The chemical problem at this site on the Xanthomonas AMP-dependent synthetase/ligase domain-containing protein is its mixed character. A binder has to satisfy the backbone of an exposed strand, cover hydrophobic side chains on nearby helices, and accommodate the polar and charged groups among them.

Target sequence: MSARFGQLLAEPHGHALRVLSATGNLHAQTLADAVARLAACLQTAGLTRVASRLDNGAGWLILDLALRLIDAVHVPLPTFFSDRQVLHALTSSGAQCVVTDAAAAAPPGTSGPLPALQQDALRCWRVAAIVE

Starting minibinder, 84 residues: MKIKDIIIKFYNYEKDGKKYPIIELRIEDDKGKEYIIPIKSQNFARQLLDLILEGLDAGDLTDEQLKKLEEFEKESKKVLEKLQ

Structure prediction before any mutation:
Amino acid sequence: MSARFGQLLAEPHGHALRVLSATGNLHAQTLADAVARLAACLQTAGLTRVASRLDNGAGWLILDLALRLIDAVHVPLPTFFSDRQVLHALTSSGAQCVVTDAAAAAPPGTSGPLPALQQDALRCWRVAAIVE
Amino acid sequence: MKIKDIIIKFYNYEKDGKKYPIIELRIEDDKGKEYIIPIKSQNFARQLLDLILEGLDAGDLTDEQLKKLEEFEKESKKVLEKLQ
């Protein structure tokens, strides 16, 4: 994903990418701002390979777009994966962290939370170094 | 094709007491044609996003990319028909 994608998200009167859901709507500018803030956090934390275990929703989309903006790898994990399947996916992908919904339990193979992502609905969990 | 508007809708499709979470992409082109593509999996939704965002980055969808978009629309409707 290139610099023009970043310009698209920063243009409030350009393409109107927005979200509709039962839990709320995000207008294009609000979505773009959330993506930029999360991208900055991920980039500052040095995260280049990020797994997720997220329900469908704005949080999942914001994470995916943020990772694209900073040219990072997104490794989405189906929420129905067993602990064994999660551990295998984390090992084979080289993911540095797992992003979950804020209320979710720590995923298997993680050693503790990373700093806040400036997105209240999401939590980031460091993948344990010994899993390598 | 020039993309004018993109909406991503999250909802549950309910059939026979079961809930099927759907990621639906709605894409409008500059001629007013709308593509409505309901998808069951995050992986397929990401593939469609790849296609759309690459087209926006390049300025327009190529004829090849438009054919892929139409294939996504056709396949997604077959999947939902099986749920009915």
């Amino acid at each position: 994903m290139s610099a023009r994608f970043g310009q698209l998200l920063a243009e409030p009167h350009g393409h109107a990418l927005r979200v509709l859901s039962a839990t709320g709507n995000l207008h294009a500018q609000t979505l773009a701002d959330a993506v930029a803030r999360l991208a900055a956090c991920l980039q500052t934390a040095g995260l280049t390979r990020v797994a997720s275990r997220l329900d469908n929703g704005a949080g999942w989309l914001i994470l995916d777009l943020a990772l694209r903006l900073i040219d990072a790898v997104h490794v989405p994990l189906p929420t129905f994966f067993s602990d064994r399947q999660v551990l295998h996916a984390l090992t084979s992908s080289g993911a540095q962290c797992v992003v979950t919904d804020a209320a979710a339990a720590a995923p298997p193979g993680t050693s503790g939370p990373l700093p806040a992502l400036q997105q209240d609905a999401l939590r980031c969990w460091r993948v344990a170094a010994i899993v390598e | 094709m020039k993309i004018k508007d993109i909406i991503i809708k999250f909802y549950n499709y309910e059939k026979d007491g079961k809930k099927y979470p759907i990621i639906e992409l709605r894409i409008e082109d500059d001629k007013g044609k709308e593509y409505i593509i309901p998808i069951k999996s995050q992986n397929f939704a990401r593939q469609l996003l790849d296609l759309i965002l690459e087209g926006l980055d390049a300025g327009d969808l190529t004829d090849e990319q438009l054919k892929k978009l139409e294939e996504f629309e056709k396949e997604s409707k077959k999947v939902l028909e099986k749920l009915q």

At the outset, the binder's first strand pairs with target Arg18 and Leu20, while its first helix runs past target Trp60, Asp64 and Arg68 toward Phe5 and Leu8. All structures and binding effects here come from computation, not measurement.

## Step 1: Asp50Thr + Asp57Leu

The Asp50Thr + Asp57Leu variant is predicted to bind more tightly than the starting design and becomes the current lead. Binder position 57 trades a hydrogen bond to target Ser2 for packing against Arg4, Phe5 and Leu8, plus a backbone hydrogen bond to Arg4. At target Arg68, binder Thr50 makes a hydrogen bond in place of the salt bridge, and binder Leu49 adds packing. The extra hydrophobic burial plausibly outweighs the lost ion pair.

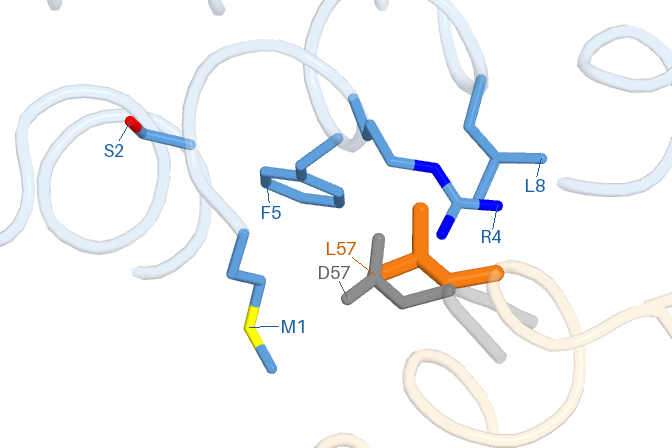
Asp57Leu, with the old side chain gray, the new one orange, and target residues including Ser2, Arg4, Phe5 and Leu8 blue. Here and below, any dashes link polar atoms that lie close in one sampled model; the text follows the consensus of the predictions, so the two can differ.

## Step 2: Ile3Tyr + Lys9Arg

With Ile3Tyr + Lys9Arg in place, modelled binding is worse than for the current lead. Binder position 3 has no lasting target contact either way, and Arg9 rests on target Leu20 as the lysine does. The contacts do not explain the loss.

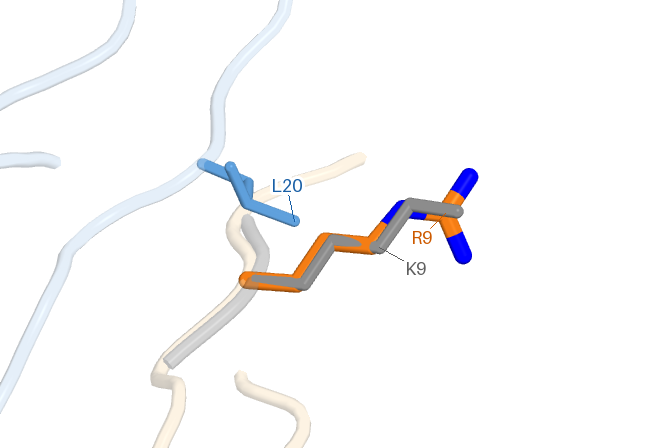
Lys9Arg beside target Leu20.

## Step 3: Leu53Arg + Leu57Ala

There is reason to expect that Leu53Arg + Leu57Ala makes binding much weaker. Binder Arg53 still reaches target Phe5 but puts a positive charge near target Arg68. Binder Ala57 loses the leucine's hold on target Arg4, Phe5 and Leu8. Repulsion and lost packing could both contribute.

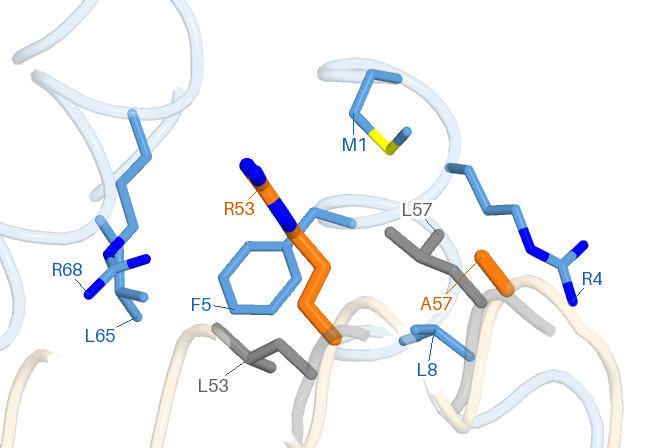
Leu53Arg + Leu57Ala with target Arg4, Phe5, Leu8 and Arg68.

## Step 4: Ile6Val + Ile8Asp

For Ile6Val + Ile8Asp, predicted affinity declines sharply. Binder Val6 stays against target Leu17 but loses a backbone hydrogen bond to Ala16. Binder Asp8 keeps the strand pairing, gives up target Leu17 and sits against Leu61. The likelier culprit is this carboxylate, which is costly to strip of water in a nonpolar setting.

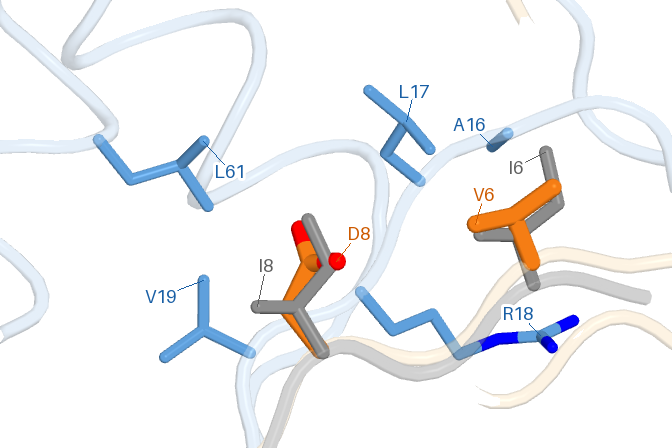
Ile6Val + Ile8Asp with target Ala16, Leu17, Arg18 and Leu61.

## Step 5: Pro21Gly + Lys40Leu + Leu57Met + Leu80Lys

Should the binder carry Pro21Gly + Lys40Leu + Leu57Met + Leu80Lys, its affinity is expected to rise, so this becomes the current lead. Binder Gly21 and Leu40 each gain a backbone hydrogen bond to target Asn56. Removing proline frees an amide and relaxes the backbone, which may help the fit.

Binder Met57 lies against target Met1, Arg4 and Phe5, giving up Leu8, while binder Lys80 makes no steady contact. Binder Phe10 also exchanges target Trp60 for Ala58 and Leu61. No single replacement can be given the credit.

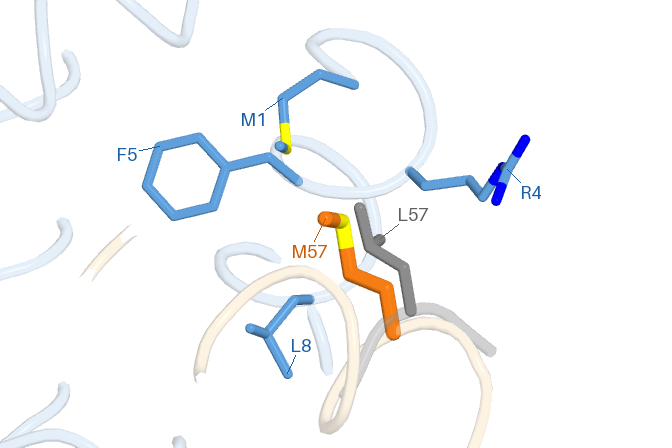
Leu57Met with target Met1, Arg4, Phe5 and Leu8.

## Step 6: Lys4Arg + Lys9Arg

The Lys4Arg + Lys9Arg variant is predicted to bind about as tightly as the current lead, which is kept. Both replacements preserve charge. Binder Arg4 only grazes target His15 and Ala16, and binder Arg9 retains the contact with target Leu20. This hints that Ile3Tyr is the problem in step 2, although the backgrounds differ.

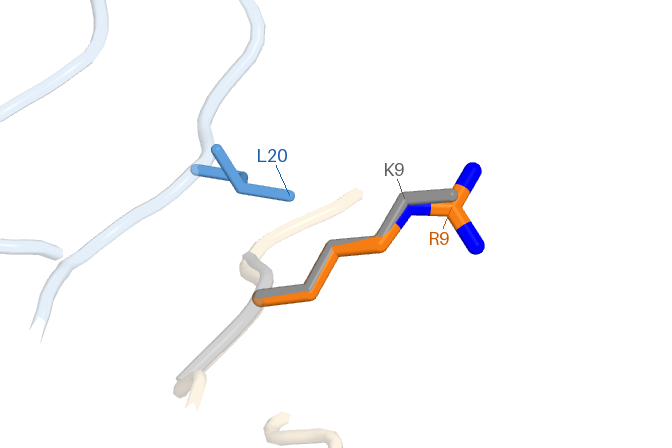
Lys9Arg next to target Leu20.

## Step 7: Ile8Tyr + Phe10His

With Ile8Tyr + Phe10His, the binder is expected to engage the target far less well. Binder Tyr8 reaches target Val19, Trp60 and the Asn56 backbone but leaves Leu17. The smaller, more polar His10 loses packing with target Val19, Ala58 and Leu61. Both keep their strand pairing, which suggests that backbone hydrogen bonds need well-fitted side chains behind them.

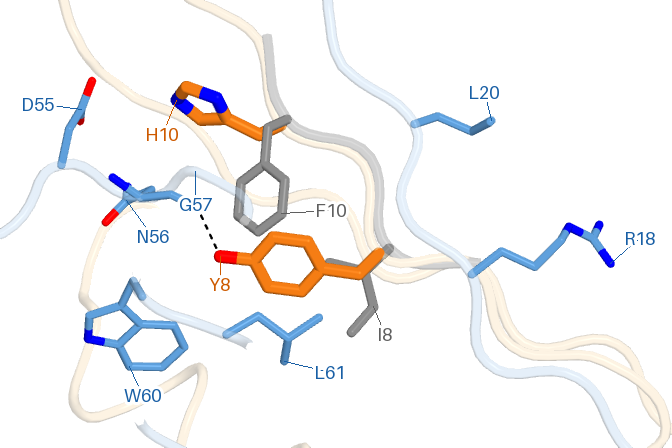
Ile8Tyr + Phe10His with target Leu20, Asn56, Trp60 and Leu61.

## Step 8: Ile23Met + Leu40Met + Ala45Lys + Leu53Asn

Expect Ile23Met + Leu40Met + Ala45Lys + Leu53Asn to weaken binding greatly. Binder Met23 only brushes target Asn56 and Trp60, and binder Asn53 keeps target Phe5 but loses Arg68. Binder Lys45 and two backbone groups find new hydrogen bonds to target Asn56, while those from binder positions 21, 40 and 42 disappear. The rearranged bonds apparently do not make up for the losses.

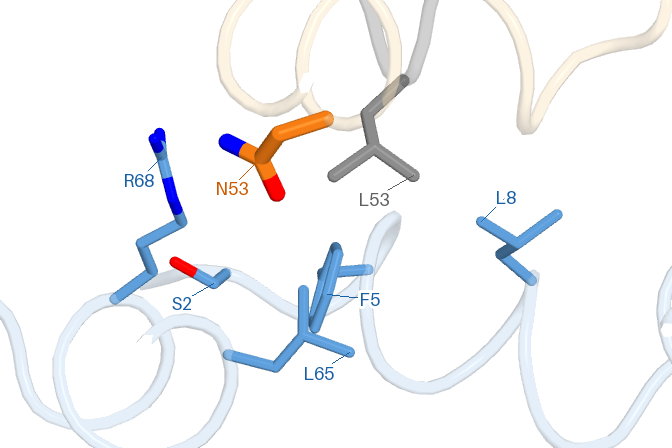
Leu53Asn with target Phe5, Leu8, Leu65 and Arg68.

## Step 9: Ile6Val + Gly21Pro + Arg26Ile + Met57Tyr

For Ile6Val + Gly21Pro + Arg26Ile + Met57Tyr, computed affinity declines. With proline back, binder positions 21 and 40 lose their backbone hydrogen bonds to target Asn56, consistent with a role for them in step 5. Binder Tyr57 keeps target Arg4 but exchanges Met1 and Phe5 for Gln7, another possible cost. Binder Val6 preserves the isoleucine's contacts, and Ile26 makes no steady ones.

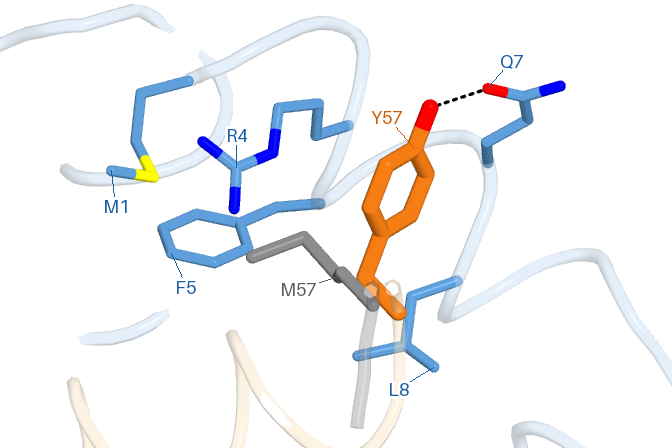
Met57Tyr with target Met1, Arg4, Phe5 and Gln7.

## Step 10: Ile6Asp + Gly21Glu + Leu53Ala + Met57Phe

If the binder carries Ile6Asp + Gly21Glu + Leu53Ala + Met57Phe, its predicted affinity falls steeply. Binder Asp6 brings charge against target Leu17, binder Glu21 approaches the like-charged target Asp55, and binder Ala53 hardly reaches target Phe5. Binder Phe57 finds a broad hydrophobic patch that includes target Leu8, Leu9, Leu31 and Leu65, but any benefit seems to be overwhelmed.

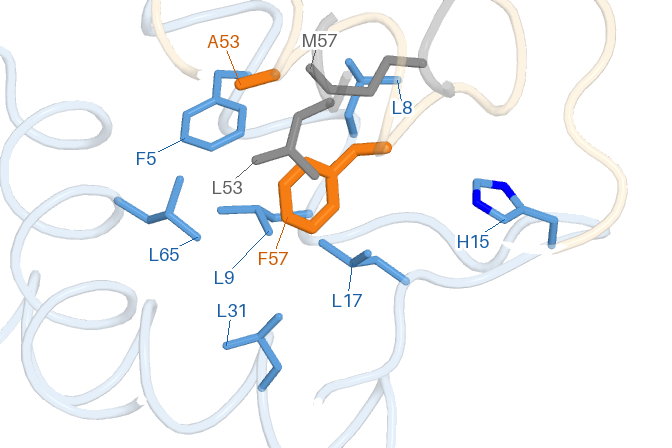
Leu53Ala + Met57Phe with target Phe5, Leu8, Leu9, Leu31 and Leu65, the old binder overlaid on the new pose.

## Step 11: Ile23Thr + Ala45Tyr + Arg46Tyr + Glu54Leu

The modelled complex with Ile23Thr + Ala45Tyr + Arg46Tyr + Glu54Leu is far weaker than with the current lead. Binder Tyr46 keeps target Trp60 but loses the salt bridge to Asp64 and the contacts with Arg68 and Pro76. Binder Thr23 trades its packing for a hydrogen bond to target Asn56. Binder Tyr45 finds no steady partner, and Leu54 meets target Phe5 instead of Met1. Losing the arginine probably matters, though the whole pose shifts.

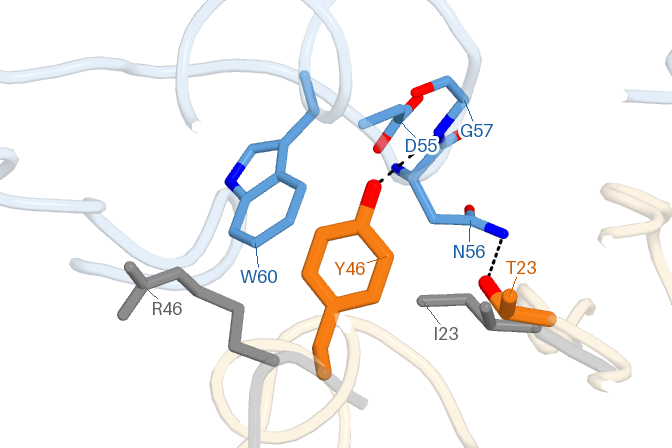
Ile23Thr + Arg46Tyr with target Asn56 and Trp60, the old binder overlaid on the new pose.

## Step 12: Ile6Met + Ile8Arg + Arg46Glu + Leu53Tyr

With Ile6Met + Ile8Arg + Arg46Glu + Leu53Tyr in place, predicted binding is far worse. No reliable pose emerges, so any explanation rests on the current lead. There, binder Arg8 would bring charge to target Leu17 and Leu61, and binder Glu46 would turn the salt bridge with target Asp64 into repulsion.

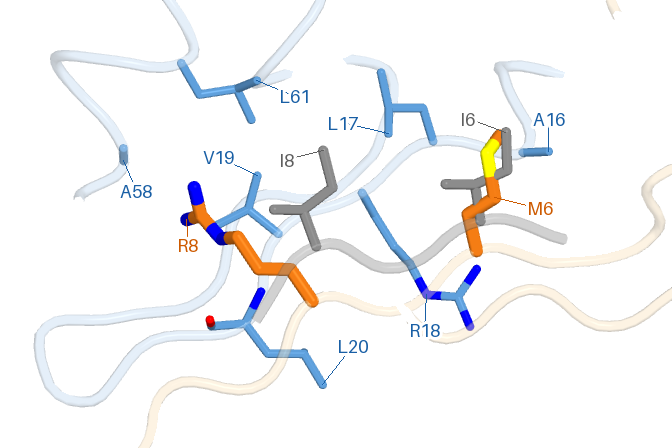
Ile6Met + Ile8Arg laid onto the earlier pose, with target Leu17, Arg18, Val19 and Leu61.

## Step 13: Lys4Tyr + Ile7Asn + Phe10Met + Leu53Lys

Much weaker binding is expected from Lys4Tyr + Ile7Asn + Phe10Met + Leu53Lys. This variant cannot be placed with confidence either. In the current lead, binder Ile7 covers target Arg18 and Leu20, binder Phe10 sits by target Val19 and Leu61, and binder Leu53 touches target Phe5 and Arg68. Disturbing all three, with a positive charge near that arginine, may be too much.

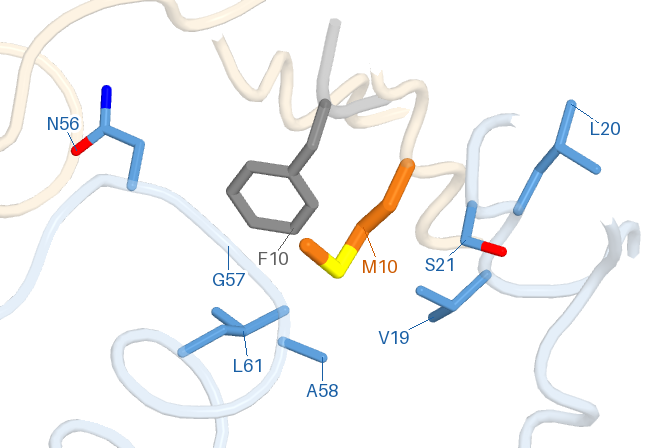
Phe10Met with target Val19, Asn56, Ala58 and Leu61.

## Step 14: Ile6Val + Ile7Leu + Leu40Ile + Leu56Met

For Ile6Val + Ile7Leu + Leu40Ile + Leu56Met, predicted affinity holds roughly steady, and the current lead stays. The strand pairing survives, as does the backbone bond from binder position 40 to target Asn56. Binder Leu7 adds target Val19 and binder Met56 adds target Ala16, while binder Met57 loses target Met1. These similar nonpolar side chains seem to do much the same job.

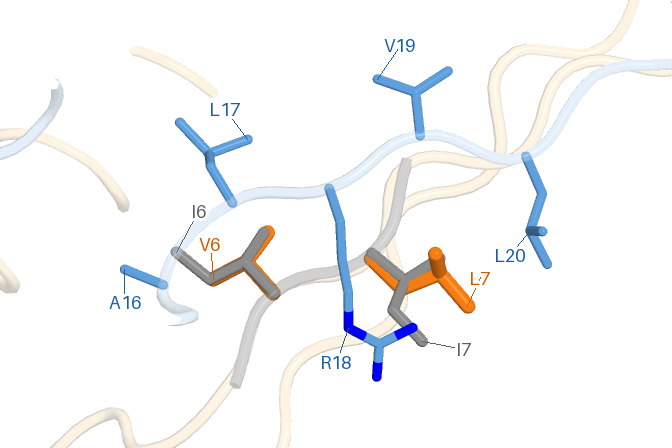
Ile6Val + Ile7Leu along target Ala16 to Leu20.

## Step 15: Ile8Arg + Ala45Phe

Should the binder carry Ile8Arg + Ala45Phe, a large fall in affinity is predicted. There is no trustworthy pose to inspect. As in step 12, binder Arg8 looks ill suited to target Leu17 and Leu61, although binder Phe45 might also crowd target Trp60.

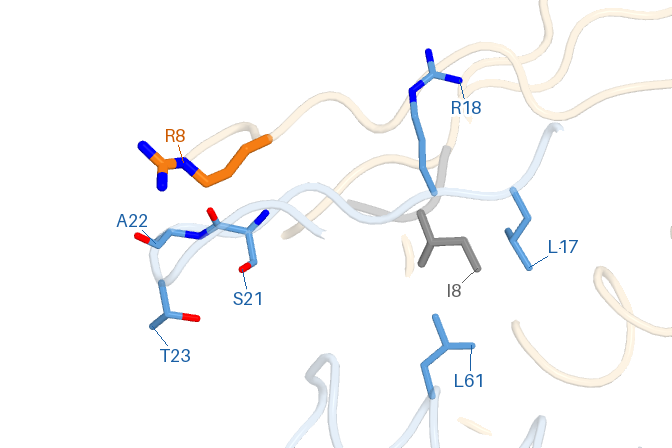
Ile8Arg laid onto the earlier pose, with target Leu17, Arg18 and Leu61.

## Step 16: Lys9Phe + Gly21Tyr

The Lys9Phe + Gly21Tyr variant is computed to bind less tightly than the current lead. Binder Phe9 still lies on target Leu20, and binder Tyr21 keeps its backbone bond to target Asn56 while adding packing there and on Asp55. The only lost contact is between binder Leu49 and target Arg68, so the cause is unclear.

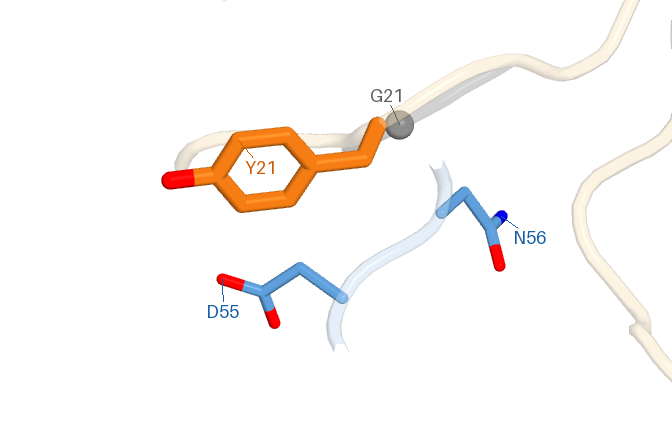
Gly21Tyr beside target Asp55 and Asn56.

## Step 17: Phe10Met + Ile23Tyr

With Phe10Met + Ile23Tyr, the binder is predicted to engage the target much more poorly. Binder Met10 gains target Ser21 and a backbone bond to Ala22, but loses Asn56 and Leu61. Binder Tyr23 adds a hydrogen bond to the backbone of target Gly57, while binder Arg46 loses its salt bridge to target Asp64. The new bonds appear to be a poor exchange for aromatic packing and that ion pair.

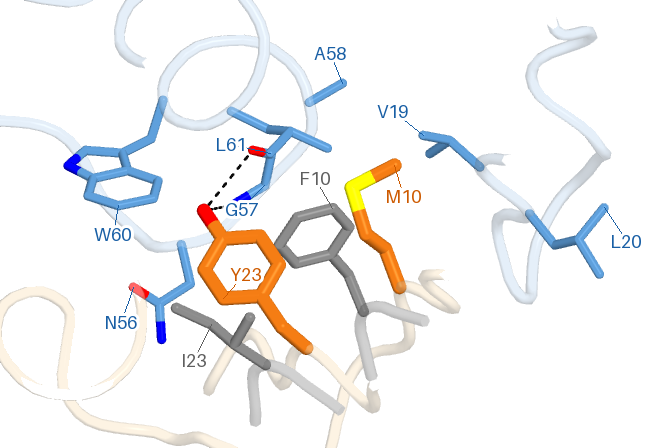
Phe10Met + Ile23Tyr with target Val19, Asn56, Gly57, Trp60 and Leu61.

## Step 18: Lys4Pro + Ile7Leu

There is reason to expect far weaker binding from Lys4Pro + Ile7Leu. Both positions keep their contacts, but binder Asp5 loses its salt bridge to target Arg18, and binder Leu49 moves from target Arg68 to Trp60. Since Ile7Leu is tolerated in step 14, the likelier cause is proline distorting the start of the binder strand.

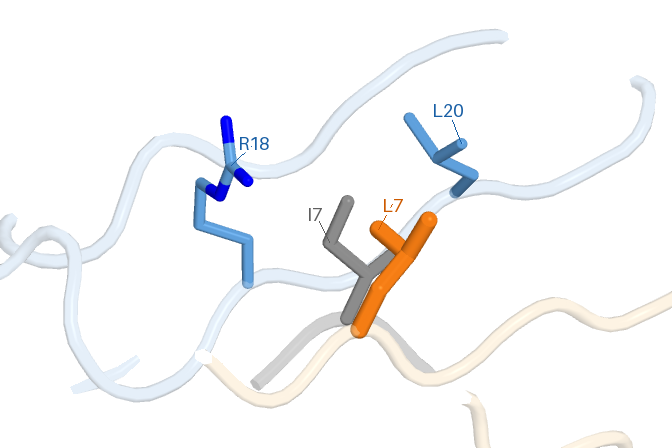
Ile7Leu with target Arg18 and Leu20.

## Step 19: Ile6Val + Pro38Lys

For Ile6Val + Pro38Lys, computed affinity is about unchanged, and the pair is not carried forward. Binder Val6 keeps the backbone bonds to target Ala16 and Arg18 and the packing against Leu17. Binder Lys38 has no persistent target contact, so little changes at the interface.

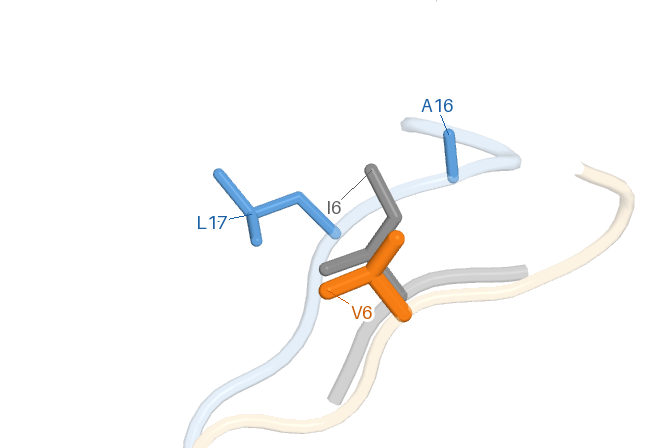
Ile6Val beside target Ala16 and Leu17.

## The resulting design and what the target wants

The best design overall is the one from step 5, which is predicted to bind better than the start and has a confidently modelled interface. It carries Pro21Gly + Lys40Leu + Asp50Thr + Asp57Met + Leu80Lys.

Final sequence: MKIKDIIIKFYNYEKDGKKYGIIELRIEDDKGKEYIIPILSQNFARQLLTLILEGLMAGDLTDEQLKKLEEFEKESKKVKEKLQ

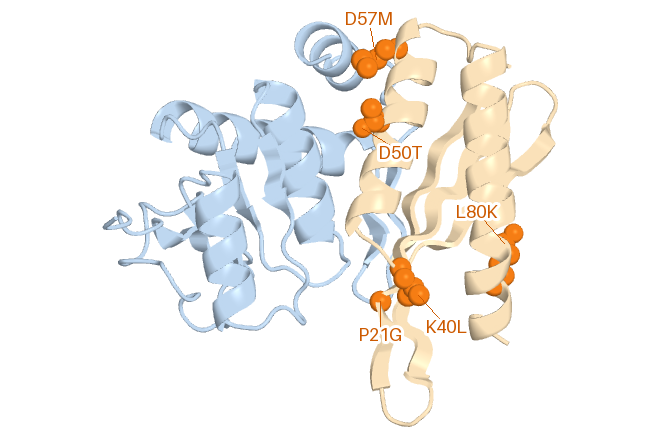
The final complex, with the target pale blue, the binder pale orange, and side chains that differ from the start as orange spheres.

The predictions favor a binder strand paired with target Ala16, Arg18 and Leu20 and backed by nonpolar side chains. That means isoleucine or valine at binder position 6, an aliphatic residue at 7, and Ile8 and Phe10 against target Leu17, Val19 and Leu61. Binder Asp5 adds a salt bridge to target Arg18.

Around target Asn56 and Trp60, they favor backbone hydrogen bonds from binder Gly21 and position 40, packing from Ile23, and hydrogen bonds from Gln42, which is never varied here. Along the helix, they favor binder Arg46 opposite target Asp64, binder Thr50 by target Arg68, and hydrophobic side chains over target Phe5: leucine at binder position 53 and methionine or leucine at 57.

Because the replacements come in groups, these preferences are inferences. With that caution, the predictions argue against charge at binder position 8, proline at 4 or 21, giving up Phe10 or Arg46, and small, polar or positive residues at 53.